# Shaping a minibinder for a bacterial SpoIIAA-like protein

The target is a bacterial SpoIIAA-like protein.

Target sequence: MLKHTLISPEGILILEPSAPLEAADFKAVAKDIDPYLADHDALSGVLVLAQAFPGWLNLEAAISHLQLIERYHQKIKKLAVVSDNGLLAELPTFAGHLLHPEVKHFSEDAYEDALSWLREAVTAGR

Starting binder sequence: SSLKELFKEYMKKIERLDDEELREVMKKHLKKIEKILEDDEDDEEKFEKLIEQFKEFLKNNFGLFKSPEQQMLFWIMMISLIIKFGDEIDQ

Modelled complex:
Amino acid sequence: MLKHTLISPEGILILEPSAPLEAADFKAVAKDIDPYLADHDALSGVLVLAQAFPGWLNLEAAISHLQLIERYHQKIKKLAVVSDNGLLAELPTFAGHLLHPEVKHFSEDAYEDALSWLREAVTAGR
Amino acid sequence: SSLKELFKEYMKKIERLDDEELREVMKKHLKKIEKILEDDEDDEEKFEKLIEQFKEFLKNNFGLFKSPEQQMLFWIMMISLIIKFGDEIDQ
């Protein structure tokens, strides 16, 4: 189960996993962001708000998640991981470049800081 | 950190897994990824092979995951390698 919210016209996608992820979750995300990407070169940002990784329900979910990354990894300027989970905090922080998003980790109480950071990509027009 | 350092970090995390069967298949997986990235092919071809190796690993070994935490280690490793590969081709 993955809740997603696209903040348009800014192009900020908020993802909130709550139960084991399903293939339908990723298909629903793609369905909502594809019209935005038809009119814009990229999402300004993705924010993942997660207390834990809930796991994949099955193989189809895991493959669908990977296919989502394969399809969109060059179409996201920034990725904020908002979590107190120690393993998720190990994702390295990267400078942005053409082949992947800039990635940054925030504690759960820094949600608004994460949104502000993503919005920098909106005003930059990149 | 460099791509080589990232491989070393994940190899250490894999070696610390208590599950012998999962440890062995993940070690093989990481070595296959390293070979793909060292090959003489262009970056587009390498990316396609990398994604295919991730899909093949999941198809063959998904049932070996015994917890969401083990799945998360695989996921984080995969994403970090994709990101770091992209970093190094810009150099």

Every structure and effect on binding described here is a computed prediction, not a measurement.

## Helices 3 and 4 of the binder

Q: What does Ile51Lys + Leu73Trp + Met78Arg + Ile82Asn do to the starting binder?

A: Predicted affinity is about the same. The binder shifts: Trp73 gains target Phe94, while Lys51 loses target Leu66, which Arg78 still touches. Only improvements are carried forward, so the starting binder remains the parent sequence.

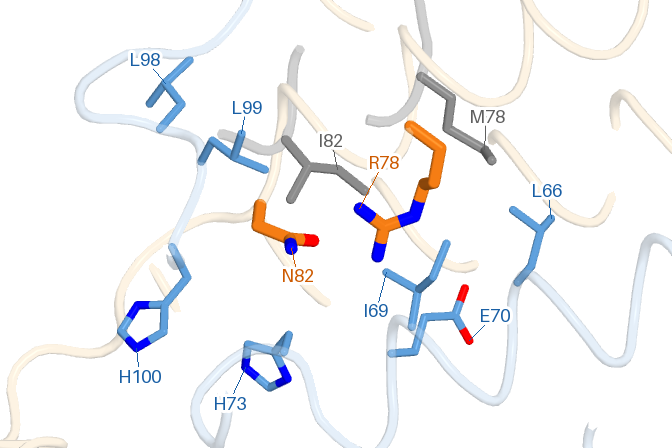
Ile82Asn + Met78Arg near target Leu66, Ile69 and His73, with old side chains gray, new ones orange and target residues blue. Here and below, any dashes link polar atoms that lie close in one sampled model; the discussion ignores those that don't recur across predictions.

Q: How does Phe54Ile fare?

A: The modelled interaction gets stronger, and Ile54 enters the parent sequence. Both side chains rest against target Leu66, but the smaller one may let the helices settle differently: binder Ile79 now reaches target Leu91, although binder Met78 loses target Leu66.

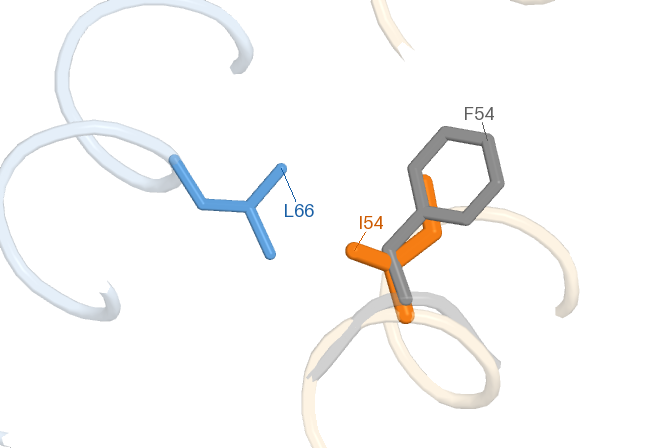
Phe54Ile beside target Leu66.

## Helix 1 and the central hydrophobic face

Q: What follows from Leu6Lys?

A: Predicted affinity is lower. Lys6 reaches target Phe94, but binder contacts with target Leu87, Leu91 and Pro92 disappear. A charge may be poorly suited to this nonpolar patch.

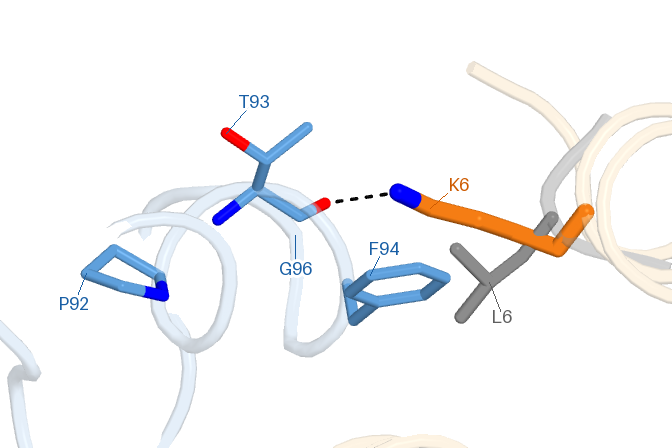
Leu6Lys near target Pro92, Thr93 and Phe94.

Q: What about Lys13Arg + Phe62Arg + Glu69His + Ile89Met?

A: This variant is predicted to bind far more weakly, and it cannot be placed reliably on the target. Binder Phe62 had covered target Trp56, Asn58, Leu59 and Ala62, so a charge there is a plausible cause, though it is not tested alone.

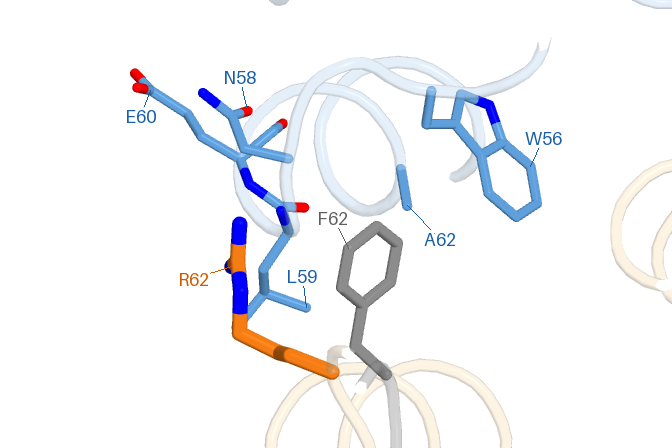
Phe62Arg, overlaid on the earlier pose, near target Trp56, Leu59 and Ala62.

Q: Where does Phe47Leu + Gln70Tyr + Trp75Phe + Asp90Asn lead?

A: The modelled interaction gets weaker. Phe75 keeps the tryptophan's partners, but Leu47 loses target Glu70 and His73, and Asn90 loses target His97 and Leu99. The binder also shifts, and the salt bridge from its Lys13 to target Glu90 breaks.

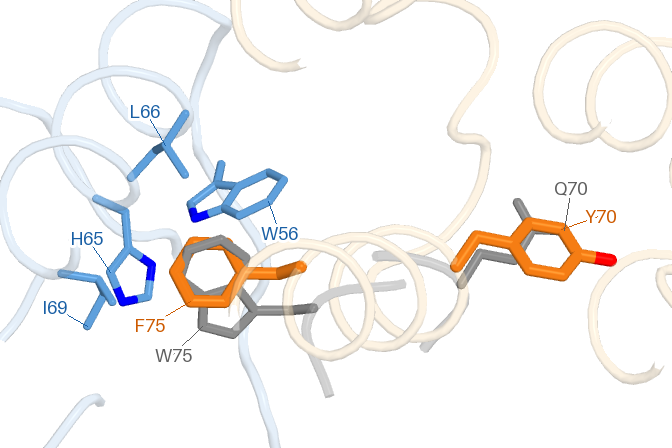
Trp75Phe + Gln70Tyr with target Trp56, His65, Leu66 and Ile69.

Q: How does Ile51Met + Lys55Leu + Leu58Glu + Phe74Val compare with the parent sequence?

A: Predicted affinity is much lower, and no dependable binding arrangement emerges. Binder Leu58 had lain against target Ala62 and Ile63, and binder Phe74 against target Trp56. Burying a carboxylate and removing an aromatic ring could both be costly.

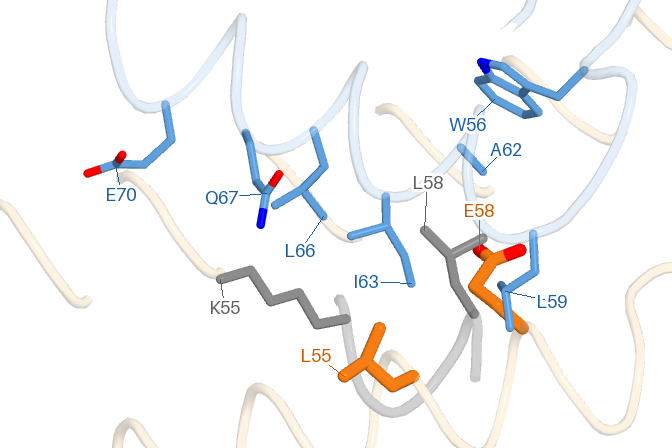
Lys55Leu + Leu58Glu near target Ala62, Ile63 and Leu66.

Q: What is the effect of Phe47Leu + Ile51Val + Ile76Val + Asp90Asn?

A: The variant is predicted to bind more weakly. Asn90 makes a hydrogen bond to target His97 and both valines still touch the target, but Leu47 loses steady contact. Trimming several hydrophobic side chains together may loosen the fit.

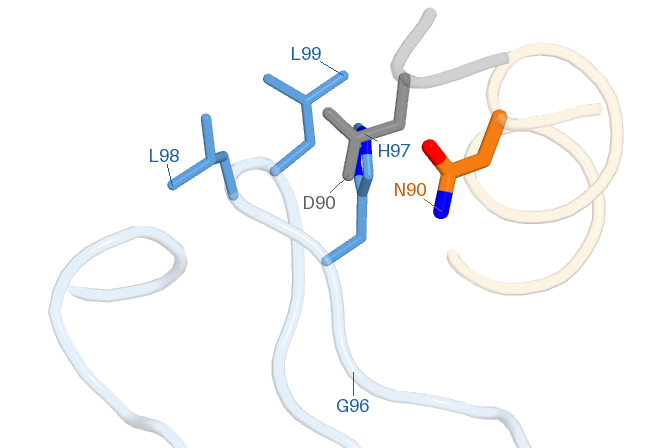
Asp90Asn near target His97, Leu98 and Leu99.

## Helix 1 and the start of helix 4

Q: What does the charge reversal Glu5Arg do?

A: Predicted affinity hardly moves. Neither side chain has a lasting contact with the target, which probably explains the tolerance.

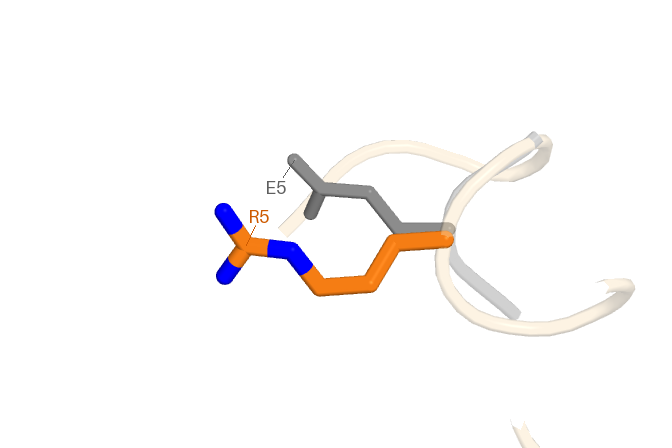
Glu5Arg, with no target residue close enough to draw.

Q: And Pro68Glu?

A: The modelled interaction is about as strong as before. Glu68 keeps target Pro54 and Gly55 but loses target Phe53. New contacts from binder Tyr10 and Lys13 to target Phe94 may offset losses along helix 4.

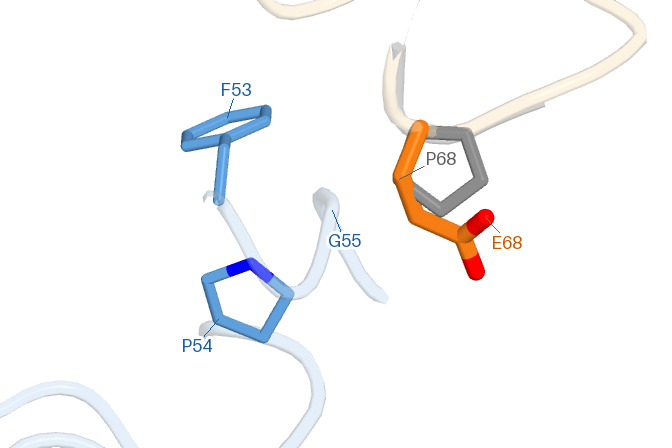
Pro68Glu beside target Phe53, Pro54 and Gly55.

Q: What happens with Glu9Met + Tyr10Leu + Met72Glu + Trp75Val?

A: Predicted affinity is higher, and all four changes join the parent sequence. Met9 and Leu10 lie against target Phe94, giving its ring nonpolar partners where their predecessors offered little. Glu72 retains the methionine's contacts and adds a hydrogen bond to the backbone of target Leu88. The smaller Val75 gives up target Leu66 and Ile69 but gains target Phe53, perhaps letting helix 4 sit closer. No single change can be given the credit.

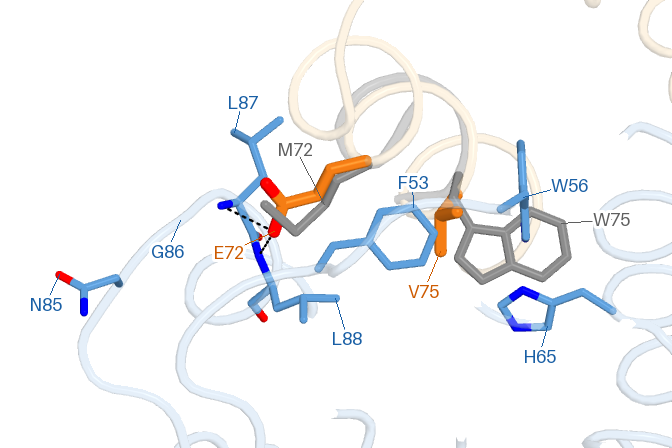
Met72Glu + Trp75Val with target Phe53, Trp56, His65 and Leu88.

## Around target Trp56 and Phe94

Q: How does Ile54Gln + Phe62Ile + Ile79Leu + Ile89Glu turn out?

A: The modelled interaction gets weaker. Ile62 covers less than the ring did, losing target Asn58 and Ala62, and Leu79 trades target Ile69 and Leu91 for target Leu99. Gln54 puts a polar side chain beside target Leu66. Any of these could contribute.

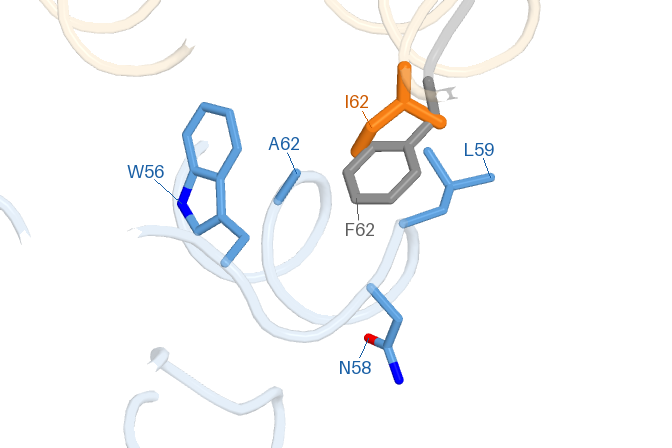
Phe62Ile near target Trp56, Asn58, Leu59 and Ala62.

Q: What comes of Met9Tyr + Phe65Leu + Glu72Leu + Ile79Phe?

A: Predicted affinity stays level. Leu72 keeps the glutamate's packing without its hydrogen bond to the target backbone, while Tyr9 gains a hydrogen bond to target Glu90. The bond from position 72 therefore seems dispensable, at least in this combination.

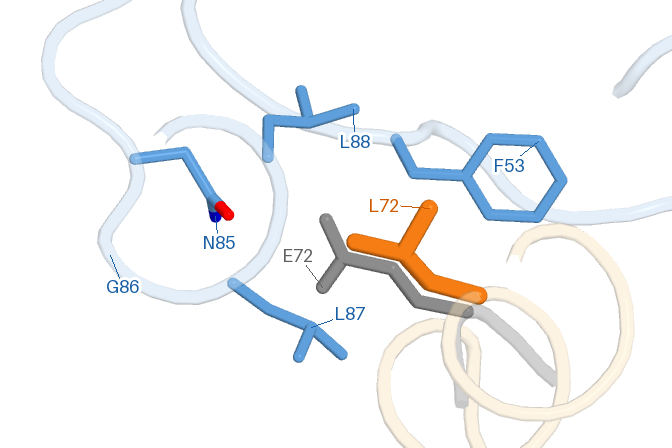
Glu72Leu beside target Phe53, Leu87 and Leu88.

Q: What does Met9Leu do alone?

A: The variant is predicted to bind about as tightly as the parent sequence. Leucine meets target Thr93 and Phe94 just as methionine does, suggesting that either nonpolar side chain serves.

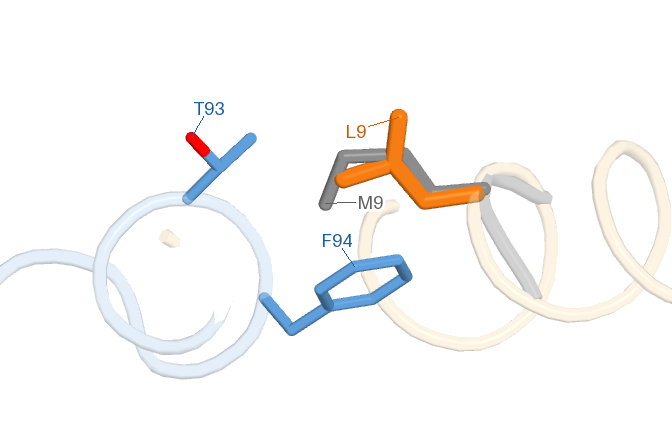
Met9Leu beside target Thr93 and Phe94.

## Around target His73

Q: How does the binder respond to Phe47Asn?

A: Predicted affinity is essentially unchanged. Contacts with target Glu70 and His73 vanish, so the ring appears to contribute little in this parent sequence.

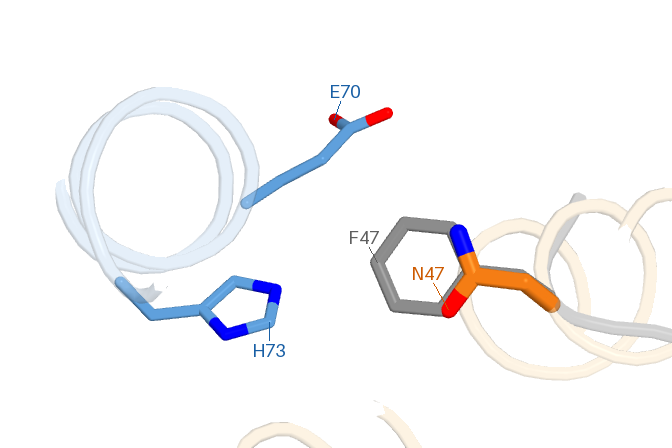
Phe47Asn near target Glu70 and His73.

Q: And to Ile83Tyr?

A: The modelled interaction holds steady. Tyr83 keeps target Leu98 and adds target His73 and Pro101, while binder Lys84 loses target Leu98. A longer reach does not necessarily raise predicted affinity.

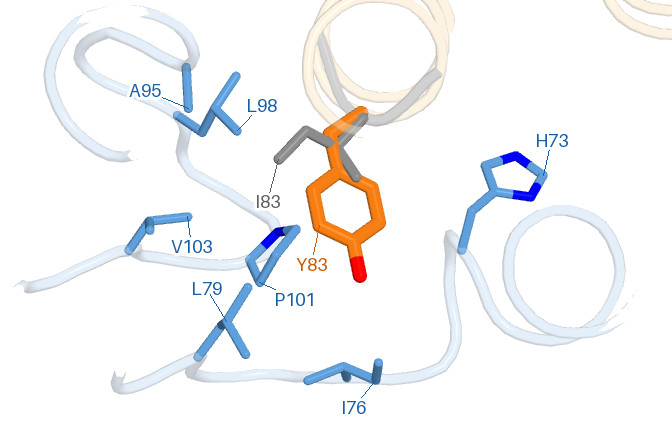
Ile83Tyr among target His73, Leu98 and Pro101.

## Along helix 4 and its neighbours

Q: What results from Leu58Phe + Gln71Met + Ile82Pro + Lys84Glu?

A: Predicted affinity is lower. Phe58 keeps the leucine's partners, but Met71 cannot make the glutamine's hydrogen bond to the backbone of target Trp56. Pro82 loses target His73 and may distort helix 4, while Glu84 only grazes target Leu98.

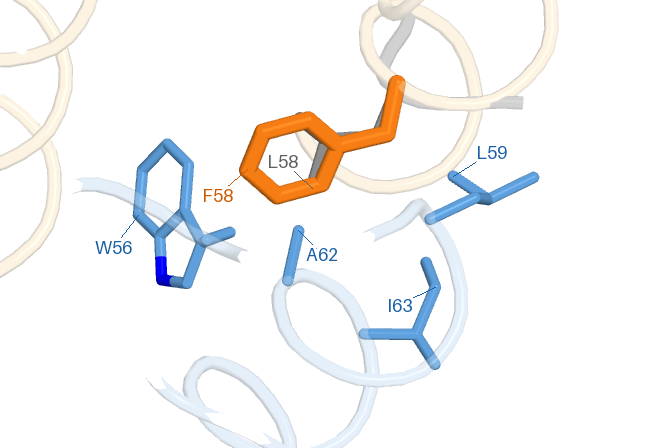
Leu58Phe near target Trp56, Ala62 and Ile63.

Q: What about Ile51Asn + Met78Phe + Ser80Met + Asp90Asn?

A: The modelled interaction gets much weaker. Asn51 loses target Leu66, Phe78 loses target Trp56 and His65, and Asn90 lacks the aspartate's hydrogen bond to target Gln74. Helix 1 also sheds contacts, possibly because the bulkier Met80 crowds the space around target Phe94.

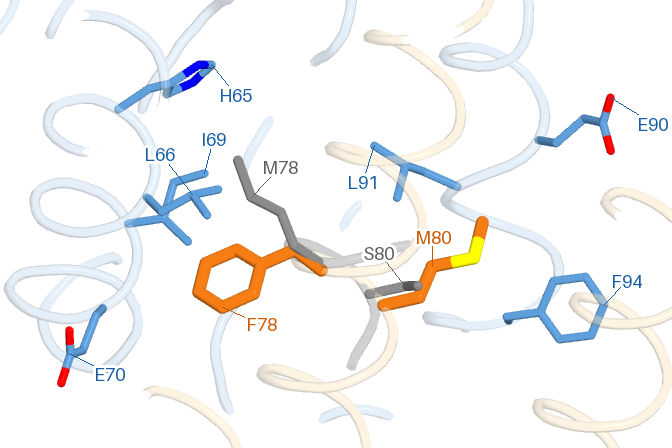
Met78Phe + Ser80Met with target Leu66, Ile69, Leu91 and Phe94.

Q: How does Leu58Asn + Phe62His + Glu72Ala + Ile82Tyr fare?

A: It is predicted to bind far more weakly, and its position on the target is too uncertain to assign contacts. More polar residues at binder positions 58 and 62 may undo the hydrophobic cover over target Trp56 and Ala62, though the other changes could also matter.

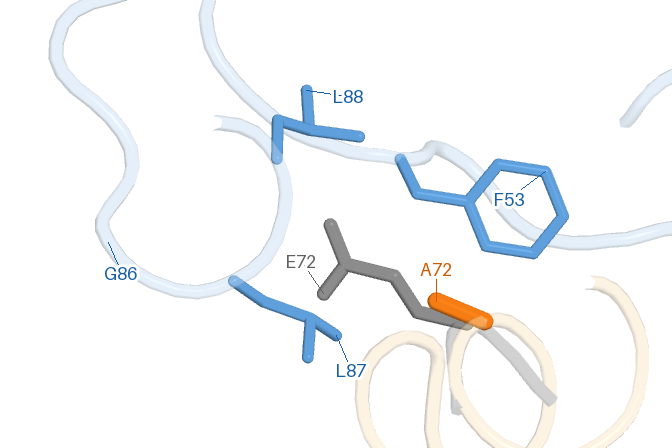
Glu72Ala near target Phe53, Leu87 and Leu88.

Q: What is the effect of Ile14Val + Phe47Leu + Val75Ala + Ile76Val?

A: Predicted affinity is similar, so the parent sequence stays. Ala75 loses target His65 but keeps target Phe53 and Trp56, while Val76 loses target Leu91 but keeps target Leu87, Leu88 and Phe94. The remaining nonpolar packing apparently suffices.

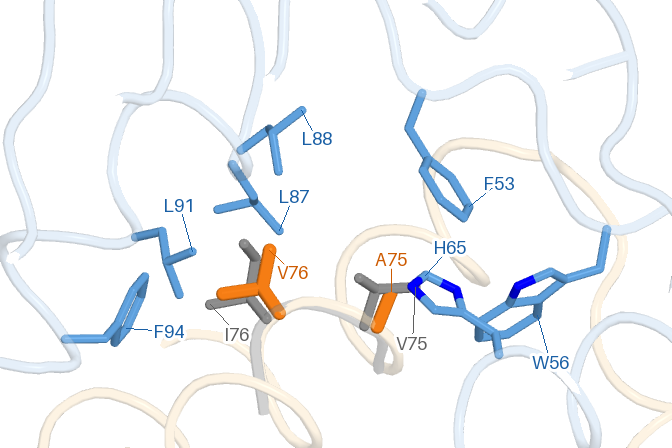
Ile76Val + Val75Ala with target Phe53, Trp56, Leu87 and Phe94.

## What this target wants from a binder

The best design carries Glu9Met + Tyr10Leu + Phe54Ile + Met72Glu + Trp75Val. It is predicted to bind far more tightly than the starting binder, through a confidently modelled interface.

Final binder sequence: SSLKELFKMLMKKIERLDDEELREVMKKHLKKIEKILEDDEDDEEKFEKLIEQIKEFLKNNFGLFKSPEQQELFVIMMISLIIKFGDEIDQ

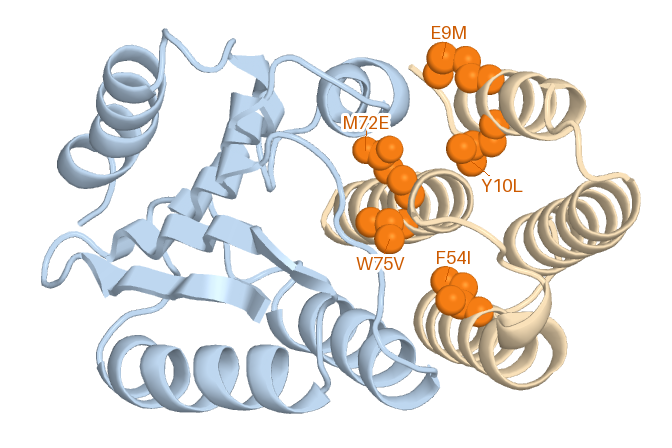
The final complex, with the target pale blue, the binder pale orange and side chains that differ from the start as orange spheres.

The predictions favor a broad nonpolar face built from three binder helices. On helix 1, Leu6, Leu10 and methionine or leucine at position 9 surround target Phe94. On helix 3, Ile51 and Ile54 meet target Leu66, while Leu58 and Phe62 cover target Trp56 and Ala62. Helix 4 supplies a small side chain at position 75, with Ile76, Met78 and Ile79 filling out the hydrophobic surface.

Polar contacts accompany this face: binder Lys13 pairs with target Glu90, binder Gln71 bonds to the backbone of target Trp56, and binder Asp90 to target Gln74. Binder positions 5, 47, 68 and 83 each tolerate the single change tried.

The predictions disfavor lysine at binder position 6. They also argue against charged or polar residues at 58 and 62, proline in the middle of helix 4, and Asp90Asn, although these warnings rest on variants with several changes at once.